# Reshaping an antibody against translation initiation factor IF2/IF5

A glutamine sat in a cysteine-studded loop of translation initiation factor IF2/IF5 from Parvarchaeum, offering an amide that could both donate and accept hydrogen bonds. An antibody Fv was modelled against this site and then mutated. Every structure and every change in binding described here came from computer prediction, with nothing measured at the bench.

The target, possibly one domain of the full protein: MEYDELVSNILKEKKENKADRFDPPEVDVQQVGQRTVVLLDKLSKYINRPVNHISKYLMHELTAPGQIDESGRVTLGGKFSRKLVNDKIKQYLKEFVICKQCSSPDTQMDKIDKNYFVKCLGCGAEYPVGRIK

The starting antibody: VH: EVKLEESGGGLVQPGGSMKLSCAASGFTFSDHFMNWVRQSPEKGLEWVAEIMNKLNSYAIYYAESVKERFTILRDDSKSSVYLQMNSLRAEDTGIYYCSRRAKGDGYKGNEGLDVWGAGTTVTVSS VL: DIQMTQSPTSLSASVGETVTITCRTSENIRKYLTWYQQKQGKSPQVLVYNANNLADGVPSRFSGSGSGTQYSLKINSLQPEDFGTYYCQHLYKQLSTFGGGTKLEIK

In silico complex, binder last:
Amino acid sequence: MEYDELVSNILKEKKENKADRFDPPEVDVQQVGQRTVVLLDKLSKYINRPVNHISKYLMHELTAPGQIDESGRVTLGGKFSRKLVNDKIKQYLKEFVICKQCSSPDTQMDKIDKNYFVKCLGCGAEYPVGRIK
Amino acid sequence: EVKLEESGGGLVQPGGSMKLSCAASGFTFSDHFMNWVRQSPEKGLEWVAEIMNKLNSYAIYYAESVKERFTILRDDSKSSVYLQMNSLRAEDTGIYYCSRRAKGDGYKGNEGLDVWGAGTTVTVSS
Amino acid sequence: DIQMTQSPTSLSASVGETVTITCRTSENIRKYLTWYQQKQGKSPQVLVYNANNLADGVPSRFSGSGSGTQYSLKINSLQPEDFGTYYCQHLYKQLSTFGGGTKLEIK
């Protein structure tokens, strides 16, 4: 299922109450010289995921070096469009946030030893997710 | 047609044991969590146990009232779930339903227990 | 364990009336609550899931509401086929509990 279909289905199921719908913010992207600045703080808080994990995913998927600061600002080496960055964020949501069992976005991620696990608050599912290389 | 069929109920004395079976058909059994729920006139519906699927390492959860006396098991190759009940008590008397946890396609996985069998009756009495 | 207090235990009403059944929980269950209808001699059927979503084929006279620790099922304009027993169930995290049930009888 494509990300947009999955999110549309989630939003359809959640529209009964506006305060509880899953509508993650797009990340702000600014190109500065030969670099791309991405603001992850709002997304990180919304989906309850560490900025470091999201940024590591972006660096891997875009094949770009990068650094993050404590405010959730990520500076990537290279010029990447807002669309491309947010397309990669959608893939991140599908892989690490949306429950693979029940498709609920209401999930938590824990690291145990060197492995990450997703725990779903909606169905109780608990399963490993891949490491970011 | 999606179907669950329980069997193995009957009369048993207090302190005895009994094994219930549930055969599933019409859906991909291995994708779903499976549940036992019981019903009595005194308590109504009472959740007993859930067993998860392979993706979730077949994790098992029990109601406190049956913990350490009941064992839920599944066999994906036979599309079946079982409930081994030991040290049975009078308060365990009731109708035992096998039920399927809805599997999400999008957000629908939160529909709860969307398929139920007709139930099998367990009577614990001397 | 999360305690589920369902009220009333029984309810008598006439066809055409509107009734409300409530379910209170001992802690916030984040709208992971399902309402079931059970007609006599039959297995339960899902009516409402995630507190306020109608299951497929359920008439629009049924509606669910609530959040946090308080939830309600409302049945507008009761029909003869609506009489039976209603249960709430929380599906929050890994354990589950049913409410005690509400028997809805014709007056």

HC and LC mark the antibody's heavy and light chains, each numbered sequentially, and residues without a chain label belong to the target.

The glutamine was Q101, hydrogen-bonded by HC N53, HC N56 and the backbone of HC D31. Both chains gathered around the neighboring stretch from L121 to A125, while LC R30 and LC K31 formed salt bridges with D106 and D20. This design served as the first lead, and each candidate was built from the current lead and compared with it.

## LC Y49N + Y92N

Computed binding fell sharply with LC Y49N + Y92N. LC Y92 in CDR-L3 had rested against L121, whereas the framework residue LC Y49 only grazed E13. The candidate had no reliable pose, but a small, polar asparagine would plausibly cover a leucine less well than an aromatic ring.

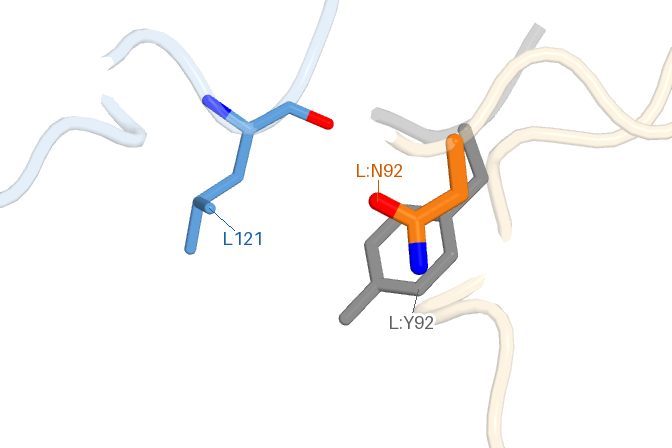
LC Y92N beside L121, with the old side chain in gray, the new one in orange and target residues in blue. In every panel, a dashed line is a polar contact in that particular model; the text counts only contacts that most of the models share.

## HC G104P + HC K108N + LC L91I

The combination HC G104P + HC K108N + LC L91I was expected to be a much weaker binder. All three positions had made only glancing contact: HC G104 with Q101 to S103, HC K108 with E13, and LC L91 with L121 and G122. The complex could not be placed with confidence. Proline may have restricted a CDR-H3 bend that glycine allowed.

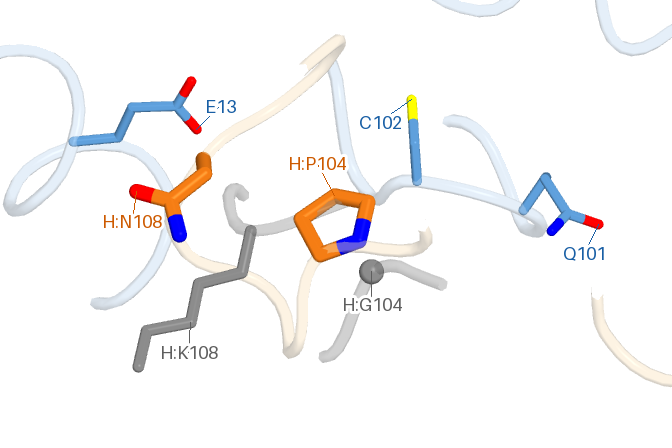
HC K108N and HC G104P with E13, Q101 and C102.

## HC R101L + G109L

HC R101L + G109L underperformed badly in silico. In CDR-H3, HC R101 had hydrogen-bonded to the backbone of G122 and lain against C123, while HC G109 brushed C102. Leucine's side chain cannot donate a hydrogen bond, a possible reason for the drop, though no dependable pose emerged to check it.

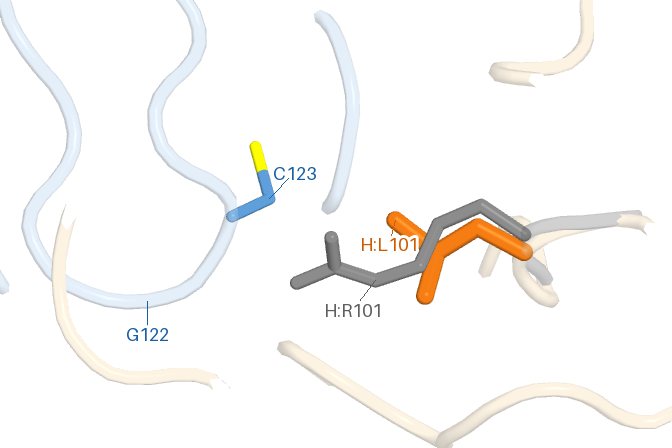
HC R101L near G122 and C123, with the variant laid onto the earlier pose.

## LC Y49M + N53S

With LC Y49M + N53S, the prediction came out far behind. LC Y49 and the CDR-L2 residue LC N53 had each only skimmed E13, and the new binding mode was uncertain. Such light contacts did not explain so large a loss.

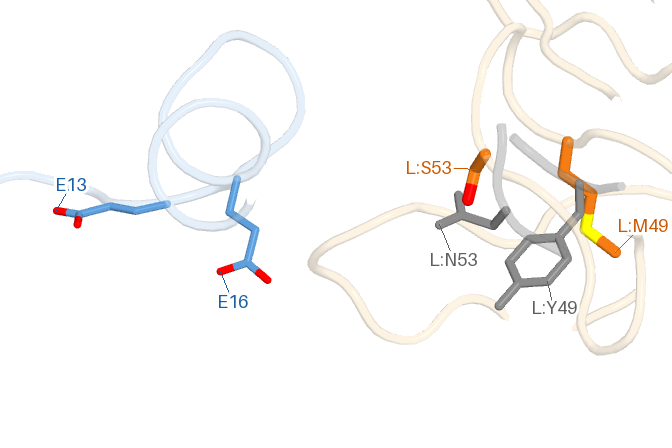
LC N53S and LC Y49M with E13 and E16.

## LC R30Q + Y49E

LC R30Q + Y49E was expected to hurt considerably. LC R30 in CDR-L1 had paired with D106 and leaned on L121. Glutamine removed its positive charge, and LC E49 added a negative one at a position near E13. Either could be unwelcome beside acidic residues, but the model settled on no convincing arrangement.

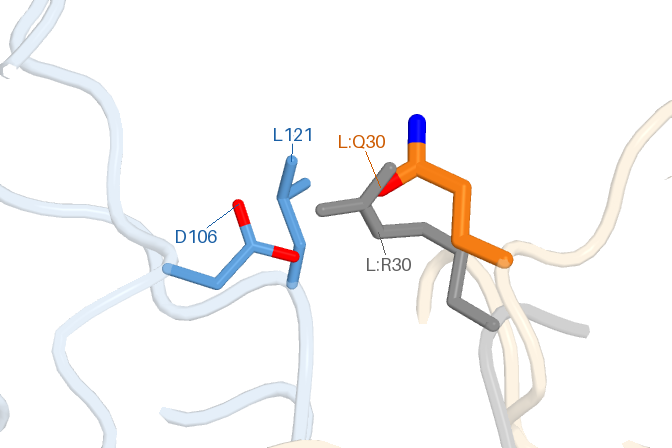
LC R30Q with D106 and L121.

## LC Y92L + Q94T

Computed binding went down with LC Y92L + Q94T. These CDR-L3 mutations replaced the ring against L121 and the glutamine that hydrogen-bonded to the backbone of G124. The pose was again unresolved. Leucine may have lacked the ring's breadth, or threonine the glutamine's reach.

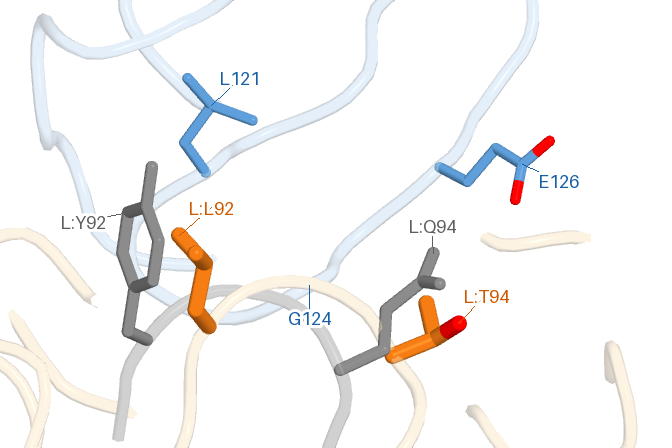
LC Q94T and LC Y92L with L121, G124 and E126.

## HC N56D + K108Y

HC N56D + K108Y trailed the current lead by a wide margin in silico. HC N56 in CDR-H2 had touched A125 and hydrogen-bonded to Q101 and the backbone of E126. Aspartate would bring a negative charge near that glutamate, while tyrosine would add bulk where HC K108 had grazed E13. Without a trustworthy pose, both explanations remained guesses.

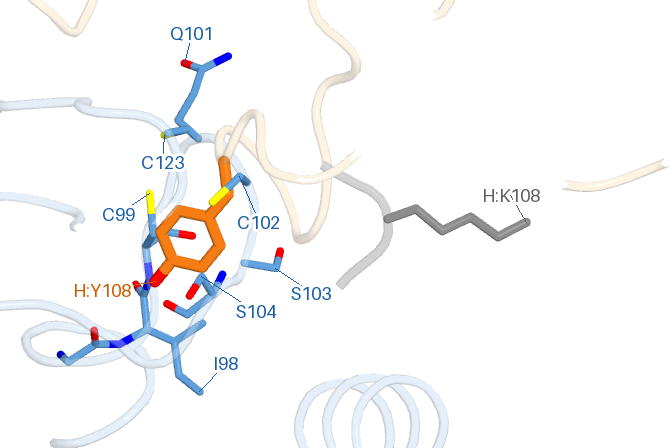
HC K108Y laid onto the earlier pose, near target residues including I98, Q101, C102 and S103.

## HC G104L + LC K31R + LC L91K

The prediction put HC G104L + LC K31R + LC L91K behind the current lead. LC R31 hydrogen-bonded to N17 in place of the lysine's salt bridge with D20. LC K91 gained a hydrogen bond to the backbone of C123, and HC L104 merely brushed C102. The new bonds may not have repaid the lost charge pair.

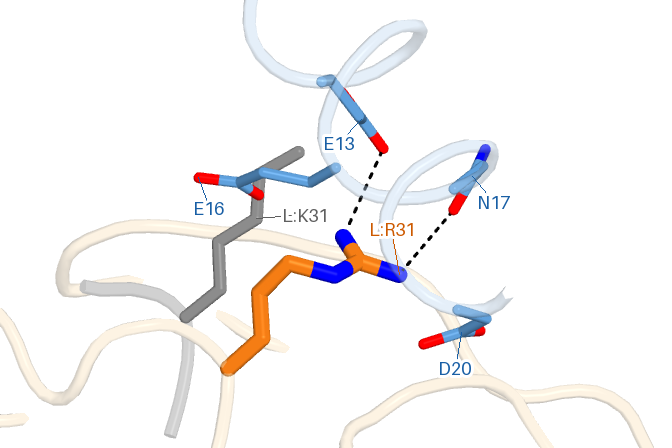
LC K31R with E13, E16, N17 and D20.

## HC N56T + N110R

HC N56T + N110R was expected to be a stronger binder and became the current lead. HC T56 gave up the asparagine's hydrogen bonds but stayed against A125. HC N110 had only skirted C102, S104, G122 and C123, whereas the longer, positive arginine formed a salt bridge with E13. That pairing may have driven the gain, although neither mutation was tried alone.

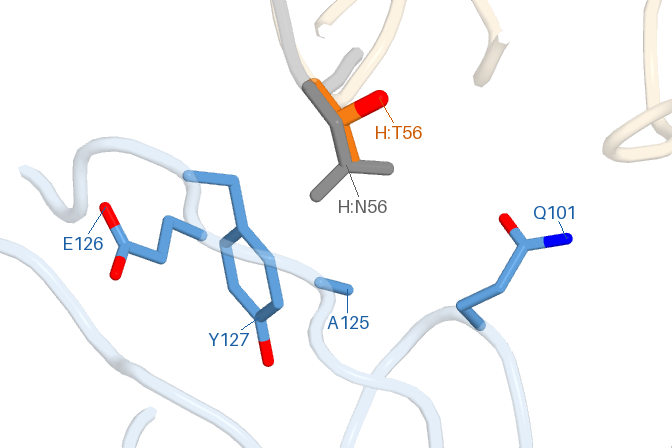
HC N56T with Q101, A125, E126 and Y127.

## HC G106H + LC R30M

Computed binding declined with HC G106H + LC R30M. The backbone of HC G106 had hydrogen-bonded to S103, which histidine only grazed. LC M30 lay against D106 and L121 but could not form arginine's salt bridge. A new contact between HC Y107 and P105 apparently fell short of compensating.

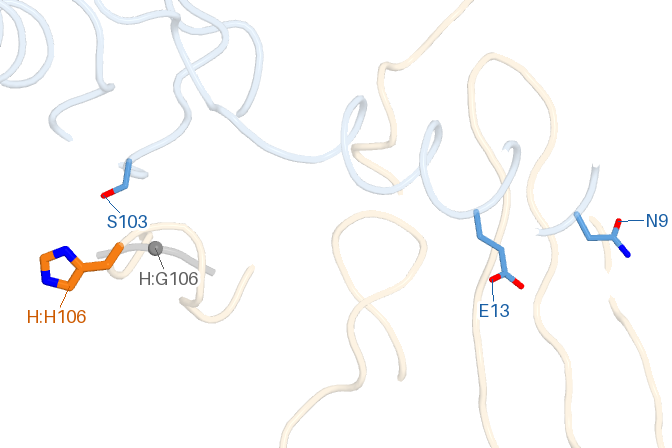
HC G106H with N9, E13 and S103.

## HC T56L + LC Y32M

HC T56L + LC Y32M came out well behind in the prediction. HC T56 had sat against A125. LC Y32 in CDR-L1 had done two jobs, hydrogen-bonding to S104 and D106 while covering D106, L121 and G122. Methionine lacks both its hydroxyl and its ring, which may have mattered, although the candidate's placement was too uncertain to tell.

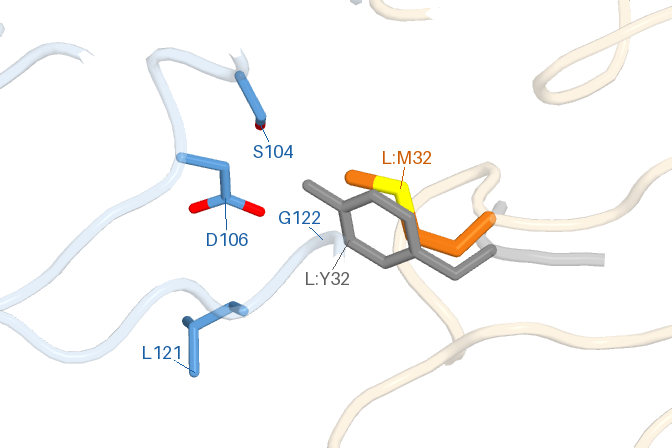
LC Y32M with S104, D106, L121 and G122.

## HC Y107K + HC G109I + LC A55E

HC Y107K + HC G109I + LC A55E outperformed the current lead in silico and replaced it. Position HC 107 lost a backbone hydrogen bond to E13, with the lysine just brushing S103. HC I109 settled against S104, where glycine had offered no side chain. LC position 55 made no lasting contact before or after.

CDR-H3 also gained hydrogen bonds through its backbone: HC G104 to the backbone of Q101, HC D105 to S103, and HC R110 to the backbone of C102. This closer fit probably outweighed the loss of HC R101's bond to G122 and of the L121 contacts from LC R30 and LC K93.

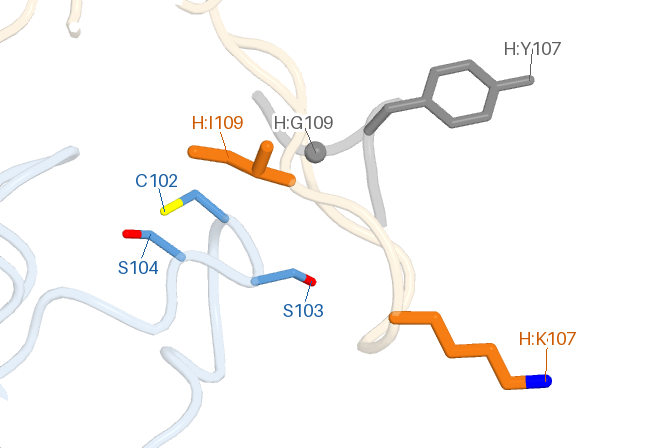
HC Y107K and HC G109I with C102, S103 and S104, with the old binder laid onto the new pose.

## HC M52F + E111T

Computed binding dropped steeply with HC M52F + E111T. In CDR-H2, phenylalanine lay against G124 as methionine had, and HC position 111 stayed clear of the target. Elsewhere, LC K31 lost its close packing with D20. A rigid ring may have fitted less comfortably than a flexible methionine, but the contacts left the size of the drop unexplained.

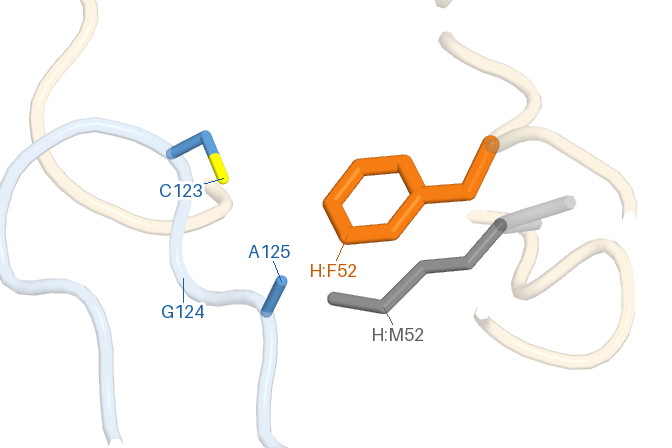
HC M52F with C123, G124 and A125.

## HC S57K + HC A102P + LC N53R

HC S57K + HC A102P + LC N53R was expected to be a weaker binder. None of these positions held a steady contact before or after, and HC F33 even gained one with A125. The interface offered no clear explanation.

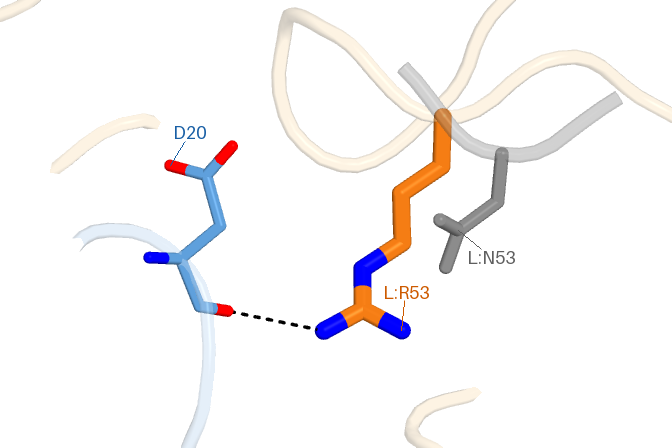
LC N53R near D20.

## HC A102P + E111T

Paired together, HC A102P + E111T were expected to help, and both were carried into the current lead. HC P102 only grazed Q101, and HC T111 remained off the target. Around them, HC T56 reached Y127, HC R101 hydrogen-bonded to the backbone of C123, and HC I109 met P105. LC Y32 lost its packing against D106, and LC K93 lost backbone bonds to L121 and G122.

The effect looked indirect, perhaps through the shape of CDR-H3. Both mutations had appeared in losing candidates, so either their earlier partners had been the problem or these two depended on each other.

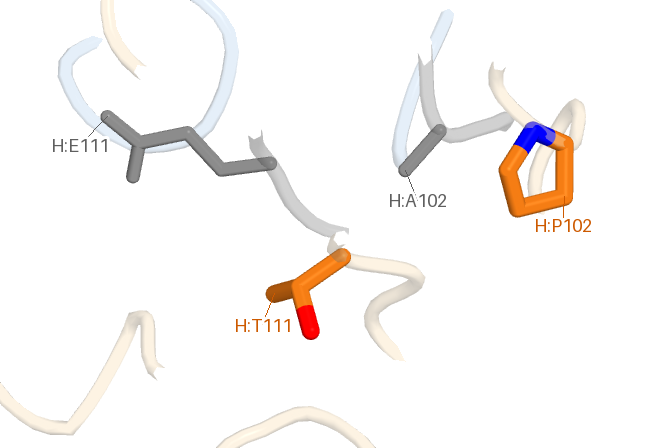
HC A102P and HC E111T, with no target residue close enough to be drawn.

## HC G106Q + LC E27Q

HC G106Q + LC E27Q underperformed in silico. HC Q106 traded glycine's backbone hydrogen bond to S103 for glancing contacts with K94 and S103, while LC position 27 stayed away from the target. The pose shifted, breaking the backbone contacts of HC K103 with K100 and HC R110 with C102, and parting HC T56 from Y127. HC L55 gained contact with K100, and LC K93 bonded to the backbones of L121 and G124. As with histidine, adding a side chain at HC 106 seemed to disturb the loop's fit.

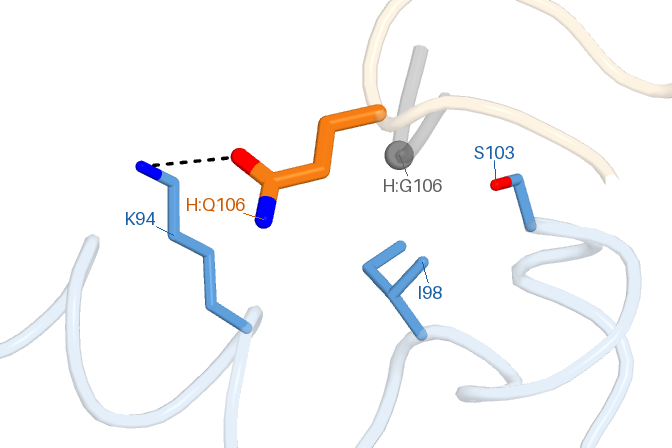
HC G106Q with K94, I98 and S103.

## What this target wants

The best design combined HC N56T + A102P + Y107K + G109I + N110R + E111T with LC A55E. It was predicted to bind far better than the start, with a confidently modelled interface.

The final sequence: VH: EVKLEESGGGLVQPGGSMKLSCAASGFTFSDHFMNWVRQSPEKGLEWVAEIMNKLTSYAIYYAESVKERFTILRDDSKSSVYLQMNSLRAEDTGIYYCSRRPKGDGKKIRTGLDVWGAGTTVTVSS VL: DIQMTQSPTSLSASVGETVTITCRTSENIRKYLTWYQQKQGKSPQVLVYNANNLEDGVPSRFSGSGSGTQYSLKINSLQPEDFGTYYCQHLYKQLSTFGGGTKLEIK

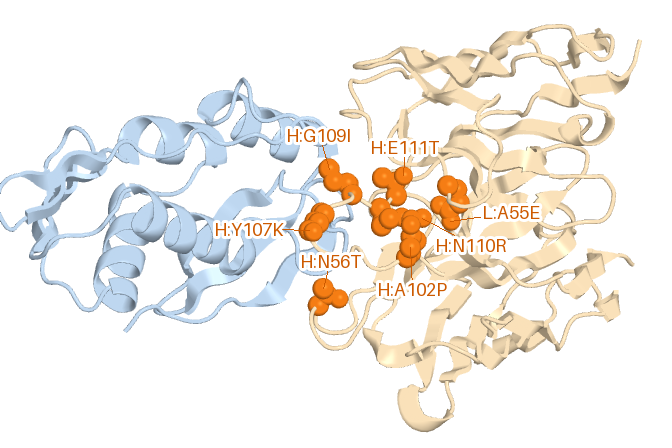
The final complex, with the target in pale blue, the antibody in pale orange and side chains that differ from the start as orange spheres.

The predictions favored a CDR-H3 that followed the target from K100 to P105, hydrogen-bonding largely through its own backbone. Glycines at HC 104 and HC 106 suited that fit, with isoleucine at HC 109 against S104 and P105. HC R110 ended up bonding to C102 through its backbone, without its earlier salt bridge. Q101 took polar partners in HC N53 and the backbone of HC D31, plus an aromatic neighbor in HC F33.

From L121 to Y127, the models favored close packing: tyrosines at LC 32 and LC 92, methionine at HC 52 and a compact threonine at HC 56, with HC R101 bonding to the backbone of C123. Positive side chains at LC 30, LC 31 and LC 93 matched D106, D20 and E126.

The predictions argued against neutralizing LC R30, replacing the tyrosines at LC 32, 49 or 92, enlarging HC G104 or HC G106, and putting a ring at HC 52. Because every candidate carried several mutations, these preferences were inferences from combinations, and none was established for a single residue.